# Shaping a minibinder against a GNAT acetyltransferase

The target is a GNAT family acetyltransferase from Micropruina glycogenica, possibly one domain of the full protein: MSARCTLILRPLTAADEVPMRRMQAELAAEGFDLLPEGHTWAEVMGRAEREASGVDLEPGRVRADFLVAEVGRDVVGRASVRYALTDWLHHYGGHIGYAVAPAHRLKGYAGEMLRQSLQRLAAAGVDRALVTCDEGNVGSARVIEGAGGVLENVVDVGGGLMRRRYWIDVFTHA

The starting design is a 72-residue minibinder: MTKDEIRELLKKQLDEFFEEKGETSKSKRAKYLFWAEKLLEKAEKEGDLNAEKLEEIEYKIFESGNYEAEIQ

This is the structural model for those sequences.
């Protein structure tokens, strides 16, 4: 049995621009805002690097890892791991935000990205993770619940857009 | 104008803004609405809820984009 390619979460590189901008365009049709702000790729990477370092953050920003999900040579998704919650993150984004490119869905990648993101939070001493999804996103809800997520509530985050808010005990077995 | 009427006006303006720009991001829309509510709450608490303050809130949301610094 051949080894299955391992999903790796890693920082952005210069080589990621084309596949990441393609994914951004695909997910924009679904209303998902994938990339950090920036006109040039250098600006995008620089913002991600600054947030990952936790140094000289803009007011209201927290240390966060912006990670490409890679399987073999394919960019299959991204995960954002935020090590503290602002009021905005508590409202909408949570500790972990992830997306899988449409062509790579239904292969267990979302669950693996969530698992590795939880490990990063655990290593940083965060013991409960807030993870959210749109109310109608059944796939994401299943992934979060499968990782031991317990639904706290469903909130209107503006204009009738409903978000499910889950808490996951990072140190317990799912 | 009541607080609820101001909210409805801001929501309508945001929808028009997003349509004009072709913006589809759910998180950006939610973020603008979140901070609009925070700015409105701050103005009301400080006794500043008036036409001039509303115009300032509209500017921060739609033109400046630096509304997080104002709250913190």
């Amino acid at each position: 049995m051949s080894a299955r390619c391992t999903l790796i979460l890693r920082p952005l590189t210069a080589a990621d621009e084309v596949p990441m901008r393609r994914m951004q365009a695909e997910l924009a049709a679904e209303g998902f805002d994938l990339l950090p702000e920036g006109h040039t790729w250098a600006e995008v990477m620089g913002r991600a690097e600054r947030e990952a370092s936790g140094v000289d953050l803009e007011p209201g920003r927290v240390r966060a890892d912006f990670l490409v999900a890679e399987v073999g040579r394919d960019v299959v998704g991204r995960a954002s791991v935020r090590y503290a919650l602002t009021d905005w993150l508590h409202h909408y984004g949570g500790h972990i935000g992830y997306a899988v490119a449409p062509a790579h869905r239904l292969k267990g990648y979302a669950g693996e990205m969530l698992r590795q993101s939880l490990q990063r939070l655990a290593a940083a001493g965060v013991d409960r993770a807030l993870v959210t999804c749109d109310e109608g996103n059944v796939g994401s809800a299943r992934v979060i619940e499968g990782a031991g997520g317990v639904l706290e509530n469903v909130v209107d985050v503006g204009g009738g857009l409903m978000r499910r808010r889950y808490w996951i005990d990072v140190f317990t077995h799912a | 104008m009541t607080k609820d009427e101001i909210r409805e006006l801001l929501k309508k303006q945001l929808d028009e803004f997003f349509e004009e720009k072709g913006e589809t991001s759910k998180s950006k829309r939610a973020k603008y609405l979140f901070w609009a509510e925070k700015l409105l709450e701050k103005a009301e608490k400080e006794g500043d809820l008036n036409a001039e303050k509303l115009e300032e809130i509209e500017y921060k949301i739609f033109e400046s984009g630096n509304y997080e610094a104002e709250i913190q």

The site on the target includes a helical stretch bearing Asp87, Trp88 and His91, with Tyr92 just beyond. Loops contribute Gly31, Asp33 and Glu37 in one segment, Arg61 in another, and Val157, Gly158, Gly159 and Leu161 in a third, while Asp134 lies on a strand. The binder meets this surface mainly through its second helix and the loop leading into it.

Nothing here is measured in a laboratory: all structures and outcomes are computed predictions. Each round makes substitutions in the baseline, the best design up to that point, and compares the result with it.

## Round 1: Ala30Tyr

Ala30Tyr underperforms the starting design in silico. Ala30, on the binder's second helix, rests its methyl group against target Trp88, Tyr92 and Val157. With tyrosine there, no reliable binding pose emerges. An aromatic ring might seem a natural partner for these neighbours, but the space between them is probably too tight. The baseline keeps alanine.

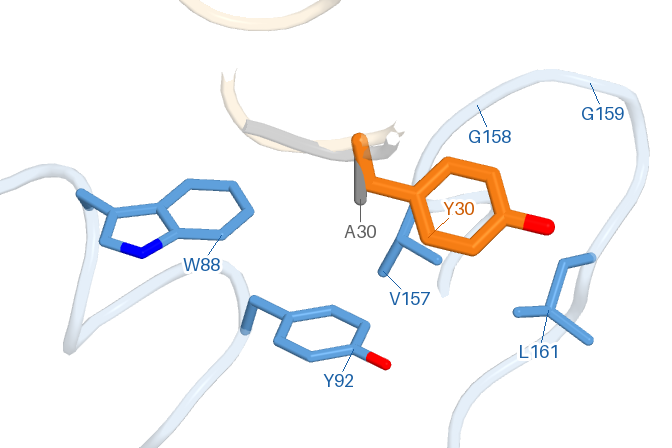
Ala30Tyr near target Trp88, Tyr92 and Val157, with the old side chain in gray, the new one in orange and the target's residues in blue. Here and below, any dashes link polar atoms that lie close in one sampled model; some don't hold up in repeat predictions, and the text doesn't count them.

## Round 2: Phe34Ala

With Phe34Ala, predicted affinity falls sharply. Binder Phe34, one helical turn beyond Ala30, lies against target Asp87, Trp88 and His91, and the alanine variant cannot be placed on the target with confidence. A methyl group offers little of the surface that a phenyl ring presents to tryptophan and histidine, which likely accounts for the loss. Phenylalanine stays.

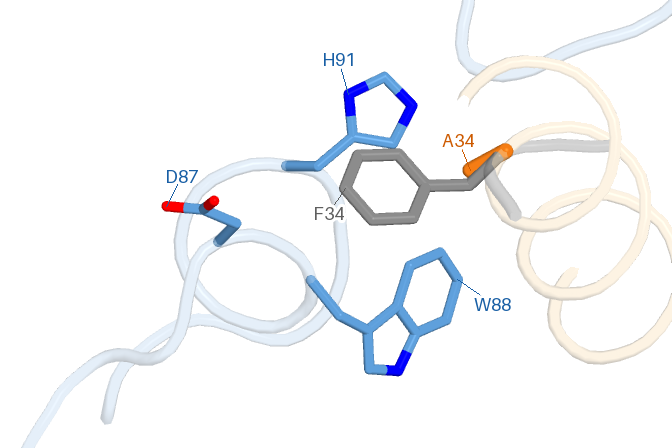
Phe34Ala laid onto the earlier design's pose, beside target Asp87, Trp88 and His91.

## Round 3: Ala30Asn/Leu33Asn/Phe34Gln

Ala30Asn/Leu33Asn/Phe34Gln ranks far worse than the baseline. These positions form a nonpolar strip on the binder's second helix, with Leu33 touching target Gly158 and the other two flanking target Trp88. Once all three carry amides, the pose becomes uncertain. Amides are costly to bury without hydrogen-bond partners, a plausible explanation, though the blame cannot be divided among the three. None is kept.

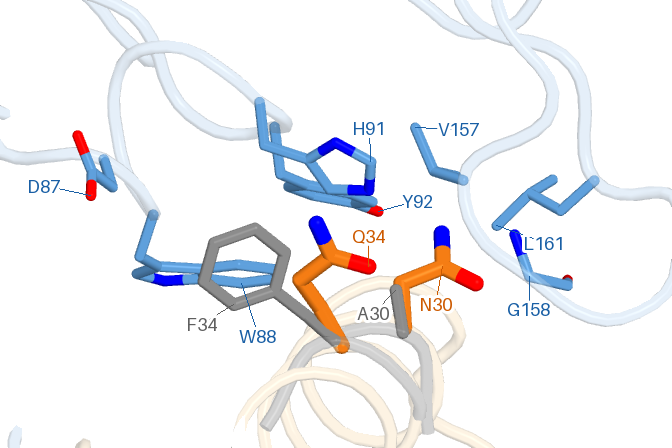
Phe34Gln and Ala30Asn laid onto the earlier design's pose, with target residues including Trp88, His91, Tyr92 and Val157.

## Round 4: Phe34Ile

The Phe34Ile variant is expected to be a much weaker binder. The contacts with target Asp87, Trp88 and His91 give way to a complex with no dependable arrangement. Isoleucine is hydrophobic, but it is branched near the backbone and has no flat face, so this patch appears to need shape as well as nonpolar character. The baseline is unchanged.

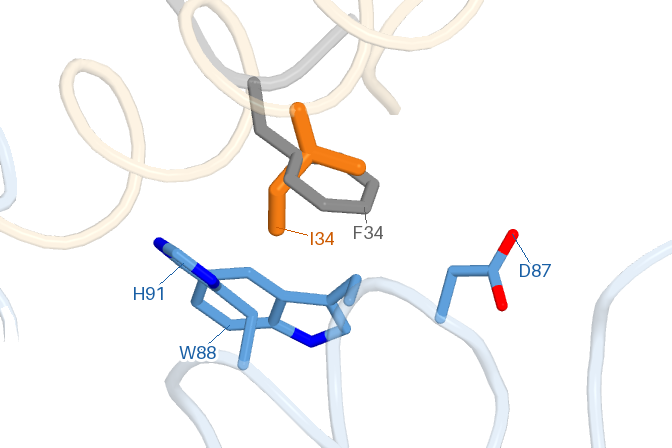
Phe34Ile beside target Asp87, Trp88 and His91.

## Round 5: Glu19Lys/Ala36Ile

Glu19Lys/Ala36Ile ranks about level with the baseline. Position 19 is on the binder's first helix and position 36 on its second, and neither makes lasting contact with the target before or after. The pose shifts, yet a charge reversal and extra bulk away from the interface bring no clear net benefit. The pair is not carried forward.

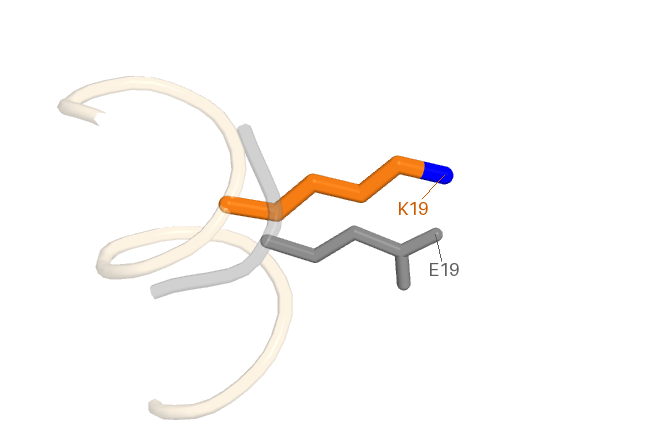
Glu19Lys, with no target residue close enough to be drawn.

## Round 6: Lys26Ser/Glu68Ala/Gln72Ile

Predicted affinity falls with Lys26Ser/Glu68Ala/Gln72Ile, and the set is dropped. Lys26, at the start of the binder's second helix, forms a salt bridge with target Asp134, leans on target Gly31 and Leu161, and shares a backbone hydrogen bond with that glycine. Glu68 and Gln72, in the binder's tail, only graze the target near Pro59. The variant has no well-defined pose. Serine may be too short to reach the aspartate, but the tail substitutions could also contribute.

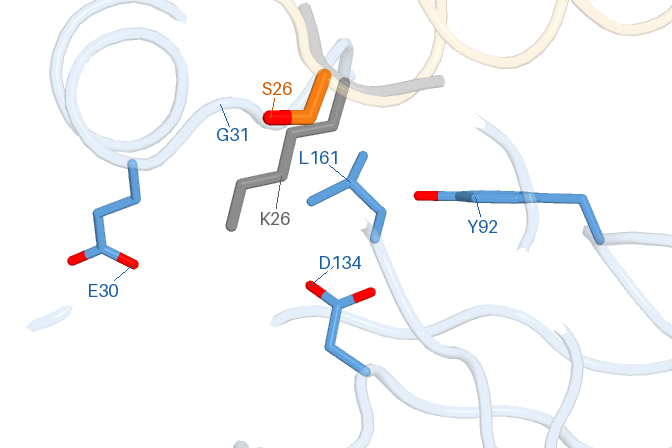
Lys26Ser with target residues including Gly31, Asp134 and Leu161.

## Round 7: Lys28Gln/Lys31Leu/Phe34Ile

Lys28Gln/Lys31Leu/Phe34Ile underperforms by a wide margin in silico. In the baseline, binder Lys28 pairs with target Glu37, while binder Lys31 lies on target Trp88, close to the like charge of target Arg61. The variant removes both an attraction and a possible repulsion, and it has no trustworthy pose. Since Phe34Ile alone causes a large drop, this round says little about either lysine. All three substitutions are discarded.

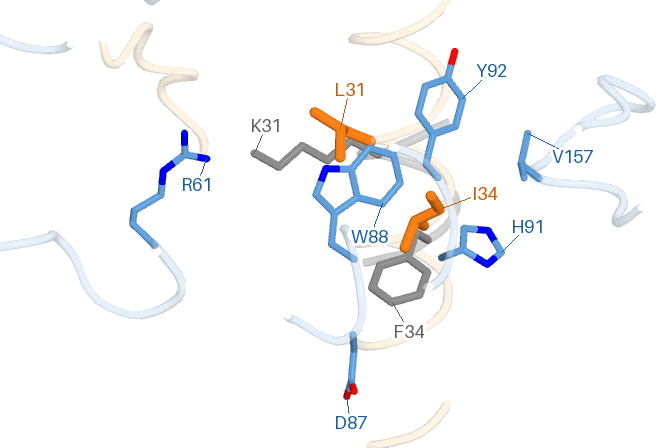
Phe34Ile and Lys31Leu laid onto the earlier design's pose, with target residues including Arg61, Trp88 and His91.

## Round 8: Phe34Leu/Glu68Lys

Phe34Leu/Glu68Lys ranks worse, so the starting design remains the baseline. Binder Glu68 only brushes target Pro59 and Trp88, whereas Phe34 is well seated on the patch around target His91. The pose is again unresolved. The drop is smaller than with isoleucine, perhaps because leucine branches at the same carbon as phenylalanine, although the charge reversal in the tail clouds the comparison.

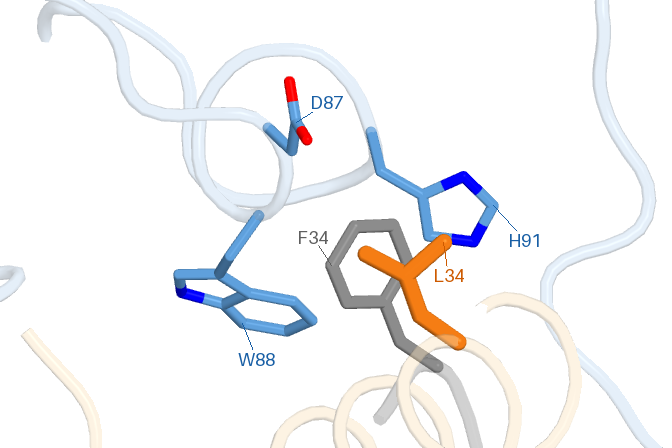
Phe34Leu beside target Asp87, Trp88 and His91.

## Round 9: Ala30Arg

Ala30Arg brings a steep fall in predicted affinity. Alanine's close fit against target Trp88, Tyr92 and Val157 is replaced by an indeterminate pose. Arginine adds both length and charge in a largely nonpolar recess. Together with the tyrosine and asparagine variants, this suggests that the position has room for very little, and alanine is retained.

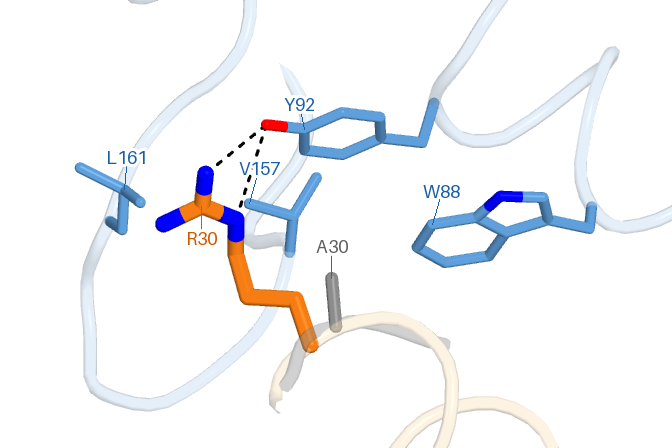
Ala30Arg among target Trp88, Tyr92, Val157 and Leu161.

## Round 10: Ser25Leu

Ser25Leu is expected to be a weaker binder than the baseline. Ser25 sits in the loop just before the binder's second helix, against target Asp33. The leucine variant does not settle convincingly on the target. A large nonpolar group is a poor companion for a carboxylate, and serine may also help cap the start of the helix. The substitution is set aside.

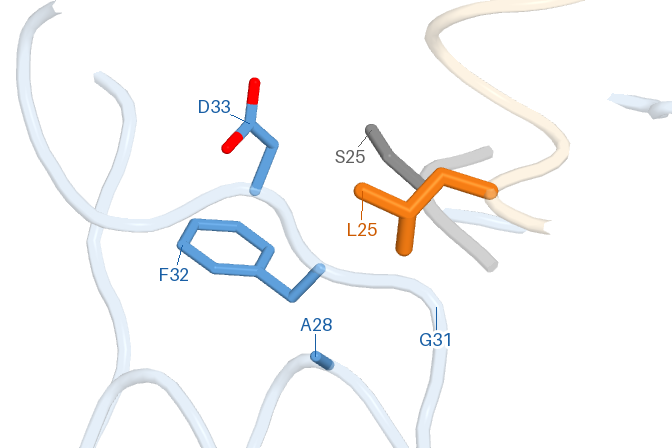
Ser25Leu near target Ala28, Gly31, Phe32 and Asp33.

## Round 11: Lys26His

Lys26His outperforms the starting design in silico and becomes the baseline. Histidine preserves the backbone hydrogen bond to target Gly31 and the packing on Gly31 and Leu161, and it replaces the salt bridge to target Asp134 with a hydrogen bond. A full positive charge thus seems unnecessary here, and a compact ring may reach the aspartate at less cost in flexibility.

Other contacts move too. Binder Lys11 gains a salt bridge with target Asp156, while binder Lys28 loses its bridge to target Glu37 and binder Leu33 eases off target Gly158. The gain may therefore not be wholly local.

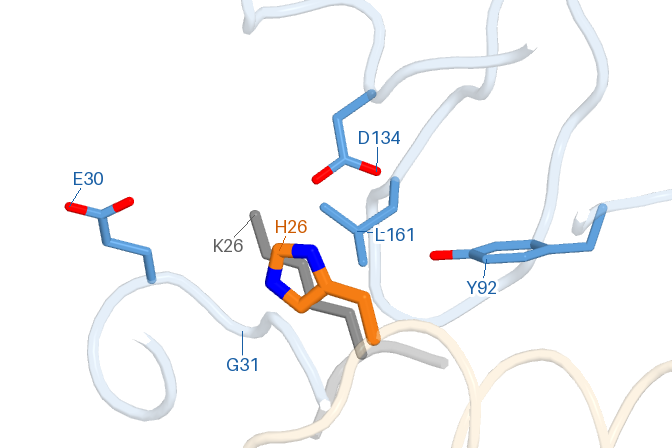
Lys26His with target residues including Gly31, Asp134 and Leu161.

## Round 12: Ser25Asp/Lys31Arg

Ser25Asp/Lys31Arg ranks far below the new baseline and is not kept. The first substitution puts a negative charge where serine meets target Asp33. The second maintains a positive charge over target Trp88, near target Arg61. No credible pose results. Repulsion between like charges is plausible at either position, and the two effects cannot be separated.

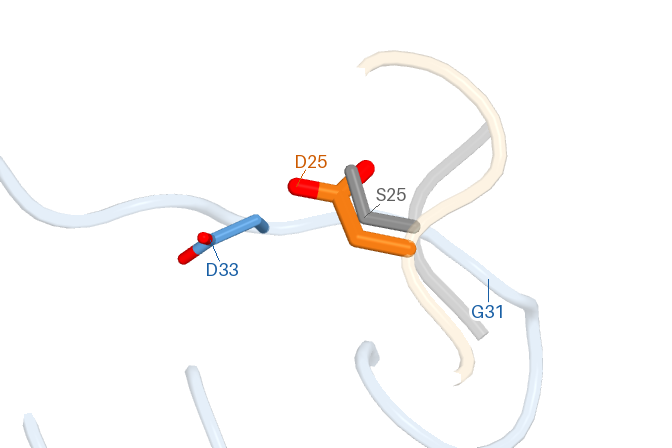
Ser25Asp beside target Gly31 and Asp33.

## Round 13: Ser25Ala

Under Ser25Ala, predicted affinity falls a long way. Where serine sits snugly on target Asp33, alanine makes only glancing contact with it and with target Gly31. Binder Leu33 returns to target Gly158, but two salt bridges disappear, from binder Lys11 to target Asp156 and from binder Lys28 to target Asp33. Only a hydroxyl has been removed, so that group probably helps to position the loop and helix. Serine stays.

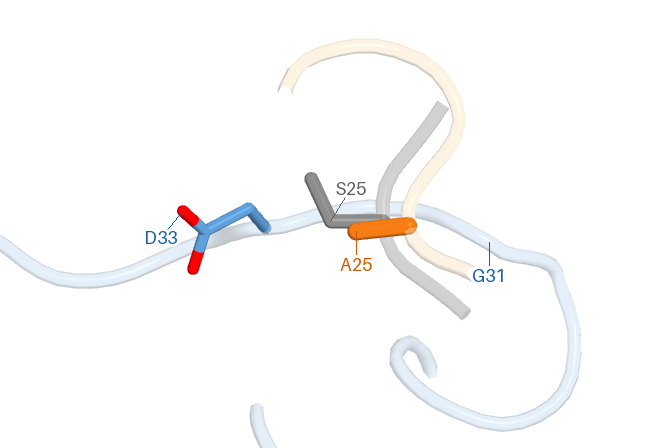
Ser25Ala beside target Gly31 and Asp33.

## Round 14: Lys31Trp/Leu33Ala

Lys31Trp/Leu33Ala is expected to be a stronger binder, and both substitutions join the baseline. Tryptophan keeps the contact with target Trp88 without bringing a positive charge near target Arg61. Binder Leu33 only skims target Val157 and Gly158, whereas the smaller alanine settles against Gly158, perhaps by letting the helix approach that loop more closely.

Binder Arg29 also gains a hydrogen bond to the backbone of target Gly159. The pair succeeds despite the loss of three binder contacts: Lys11 with target Asp156, Thr24 with target Ala28, and Ser25 with target Asp33. Neither substitution can be credited alone.

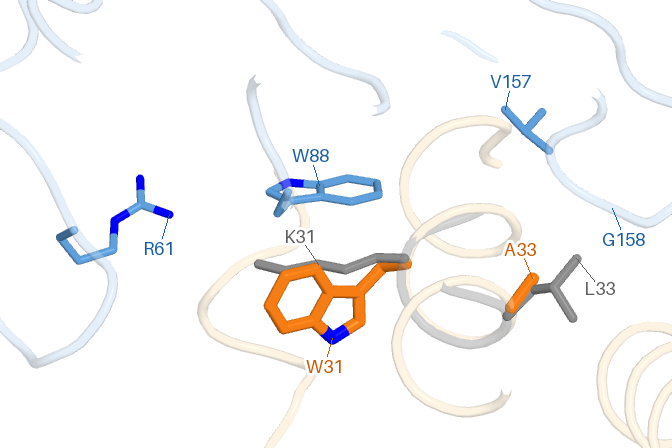
Lys31Trp and Leu33Ala with target Arg61, Trp88, Val157 and Gly158.

## Round 15: Ser25Asn/Phe34Gln

In silico, Ser25Asn/Phe34Gln underperforms heavily, and the baseline stands. Binder Ser25 now touches target Gly31 and Asp33 only lightly, while Phe34 still covers target Asp87, Trp88 and His91. With the two amides, the pose cannot be established. Earlier rounds show both positions to be sensitive, so the loss of the ring, the serine or both could be responsible.

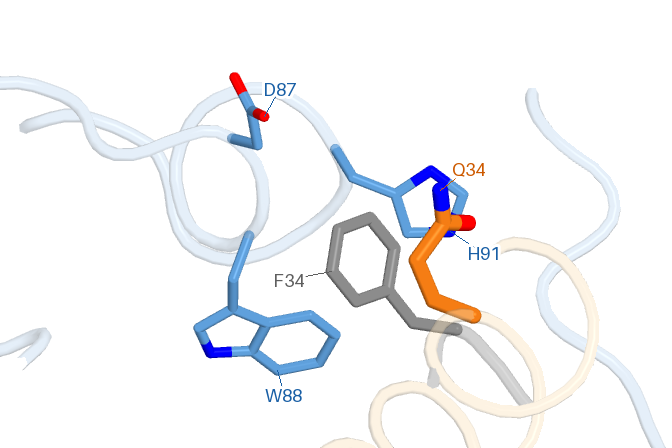
Phe34Gln laid onto the earlier design's pose, beside target Asp87, Trp88 and His91.

## Round 16: Lys11Tyr/Ser27Lys/Ala69Lys

With Lys11Tyr/Ser27Lys/Ala69Lys, predicted affinity rises, and the variant becomes the baseline. On the binder's first helix, Lys11 has no persistent partner, but tyrosine lies against target Gly158 and Gly159, whose lack of side chains leaves backbone open to a flat ring. On the second helix, Lys27 keeps serine's packing and backbone hydrogen bond with target Tyr92 and also reaches target Asp33 and Trp88. Position 69 makes no stable contact in either form.

Binder Thr24 and Ser25 recover their contacts with target Ala28 and Asp33, and binder Arg29 moves its hydrogen bond from target Gly159 to Gly158. Binder Lys28 loses a salt bridge with target Asp33. The broader packing may explain the gain, but no single substitution is isolated.

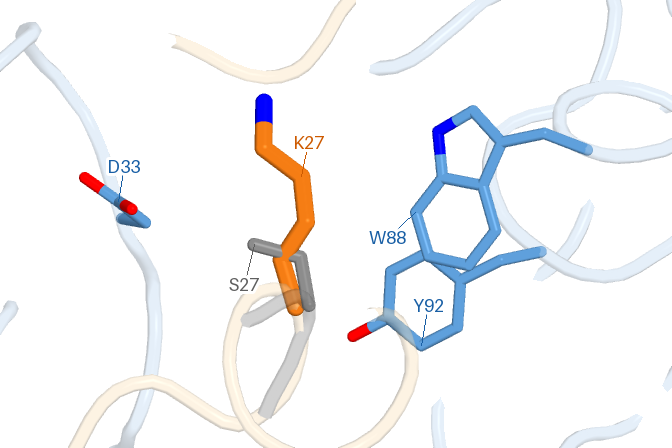
Ser27Lys with target Asp33, Trp88 and Tyr92.

## Round 17: Ser25Thr/Phe34Arg

Ser25Thr/Phe34Arg ranks much worse and is not adopted. Threonine touches target Gly31, Phe32 and Asp33 but lacks the hydrogen bond that serine now makes to Asp33. Arginine still lies on target Trp88 and His91, adding a salt bridge with target Asp87 and a hydrogen bond to His91. Binder Arg29 loses its bond to target Gly158.

The contacts alone do not explain so large a drop. The new polar bonds may fail to repay the cost of burying a charge and giving up the ring, or threonine may disturb the loop.

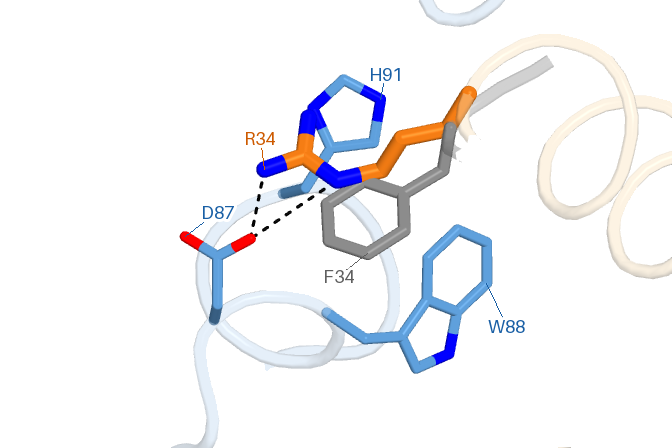
Phe34Arg beside target Asp87, Trp88 and His91.

## What this target wants from a binder

The best design overall comes from round 16: MTKDEIRELLYKQLDEFFEEKGETSHKKRAWYAFWAEKLLEKAEKEGDLNAEKLEEIEYKIFESGNYEKEIQ

It carries Lys11Tyr/Lys26His/Ser27Lys/Lys31Trp/Leu33Ala/Ala69Lys and ranks far better than the start, with a confidently predicted interface. Its tail also engages the target, with Glu70 forming a salt bridge to target Arg47, Ile71 resting on target Trp88, and Gln72 hydrogen bonding to target Val62 and Arg82.

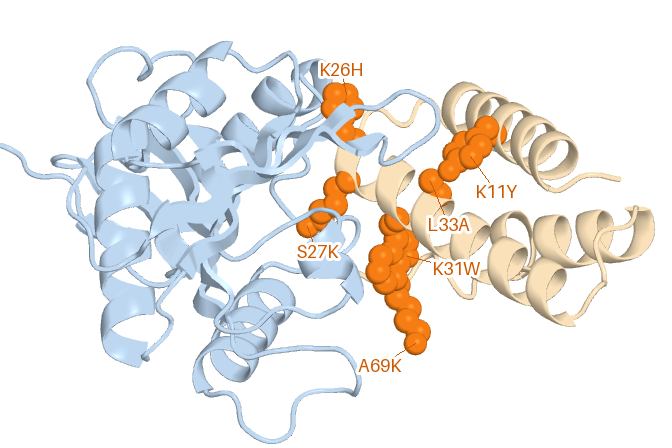
The final complex, with the target in pale blue, the binder in pale orange and side chains that differ from the start as orange spheres.

The predictions favor a helix that sets a tiny side chain at binder position 30 against target Trp88, Tyr92 and Val157, and phenylalanine at position 34 against target Asp87, Trp88 and His91. Just ahead of these, they favor serine at position 25 beside target Asp33, and histidine at position 26 to hydrogen bond with target Asp134.

Support for the other choices comes only from combined substitutions. These point to an uncharged aromatic at binder position 31 on target Trp88, a long side chain at 27 spanning target Asp33, Trp88 and Tyr92, and a small residue at 33 and tyrosine at 11 facing the target's Gly158 loop.

The predictions count against bulk at position 30, aliphatic or polar stand-ins for the ring at 34, and any of the replacements tried for Ser25, even similar ones. Like charges near target Asp33 or Arg61 are probably also best avoided.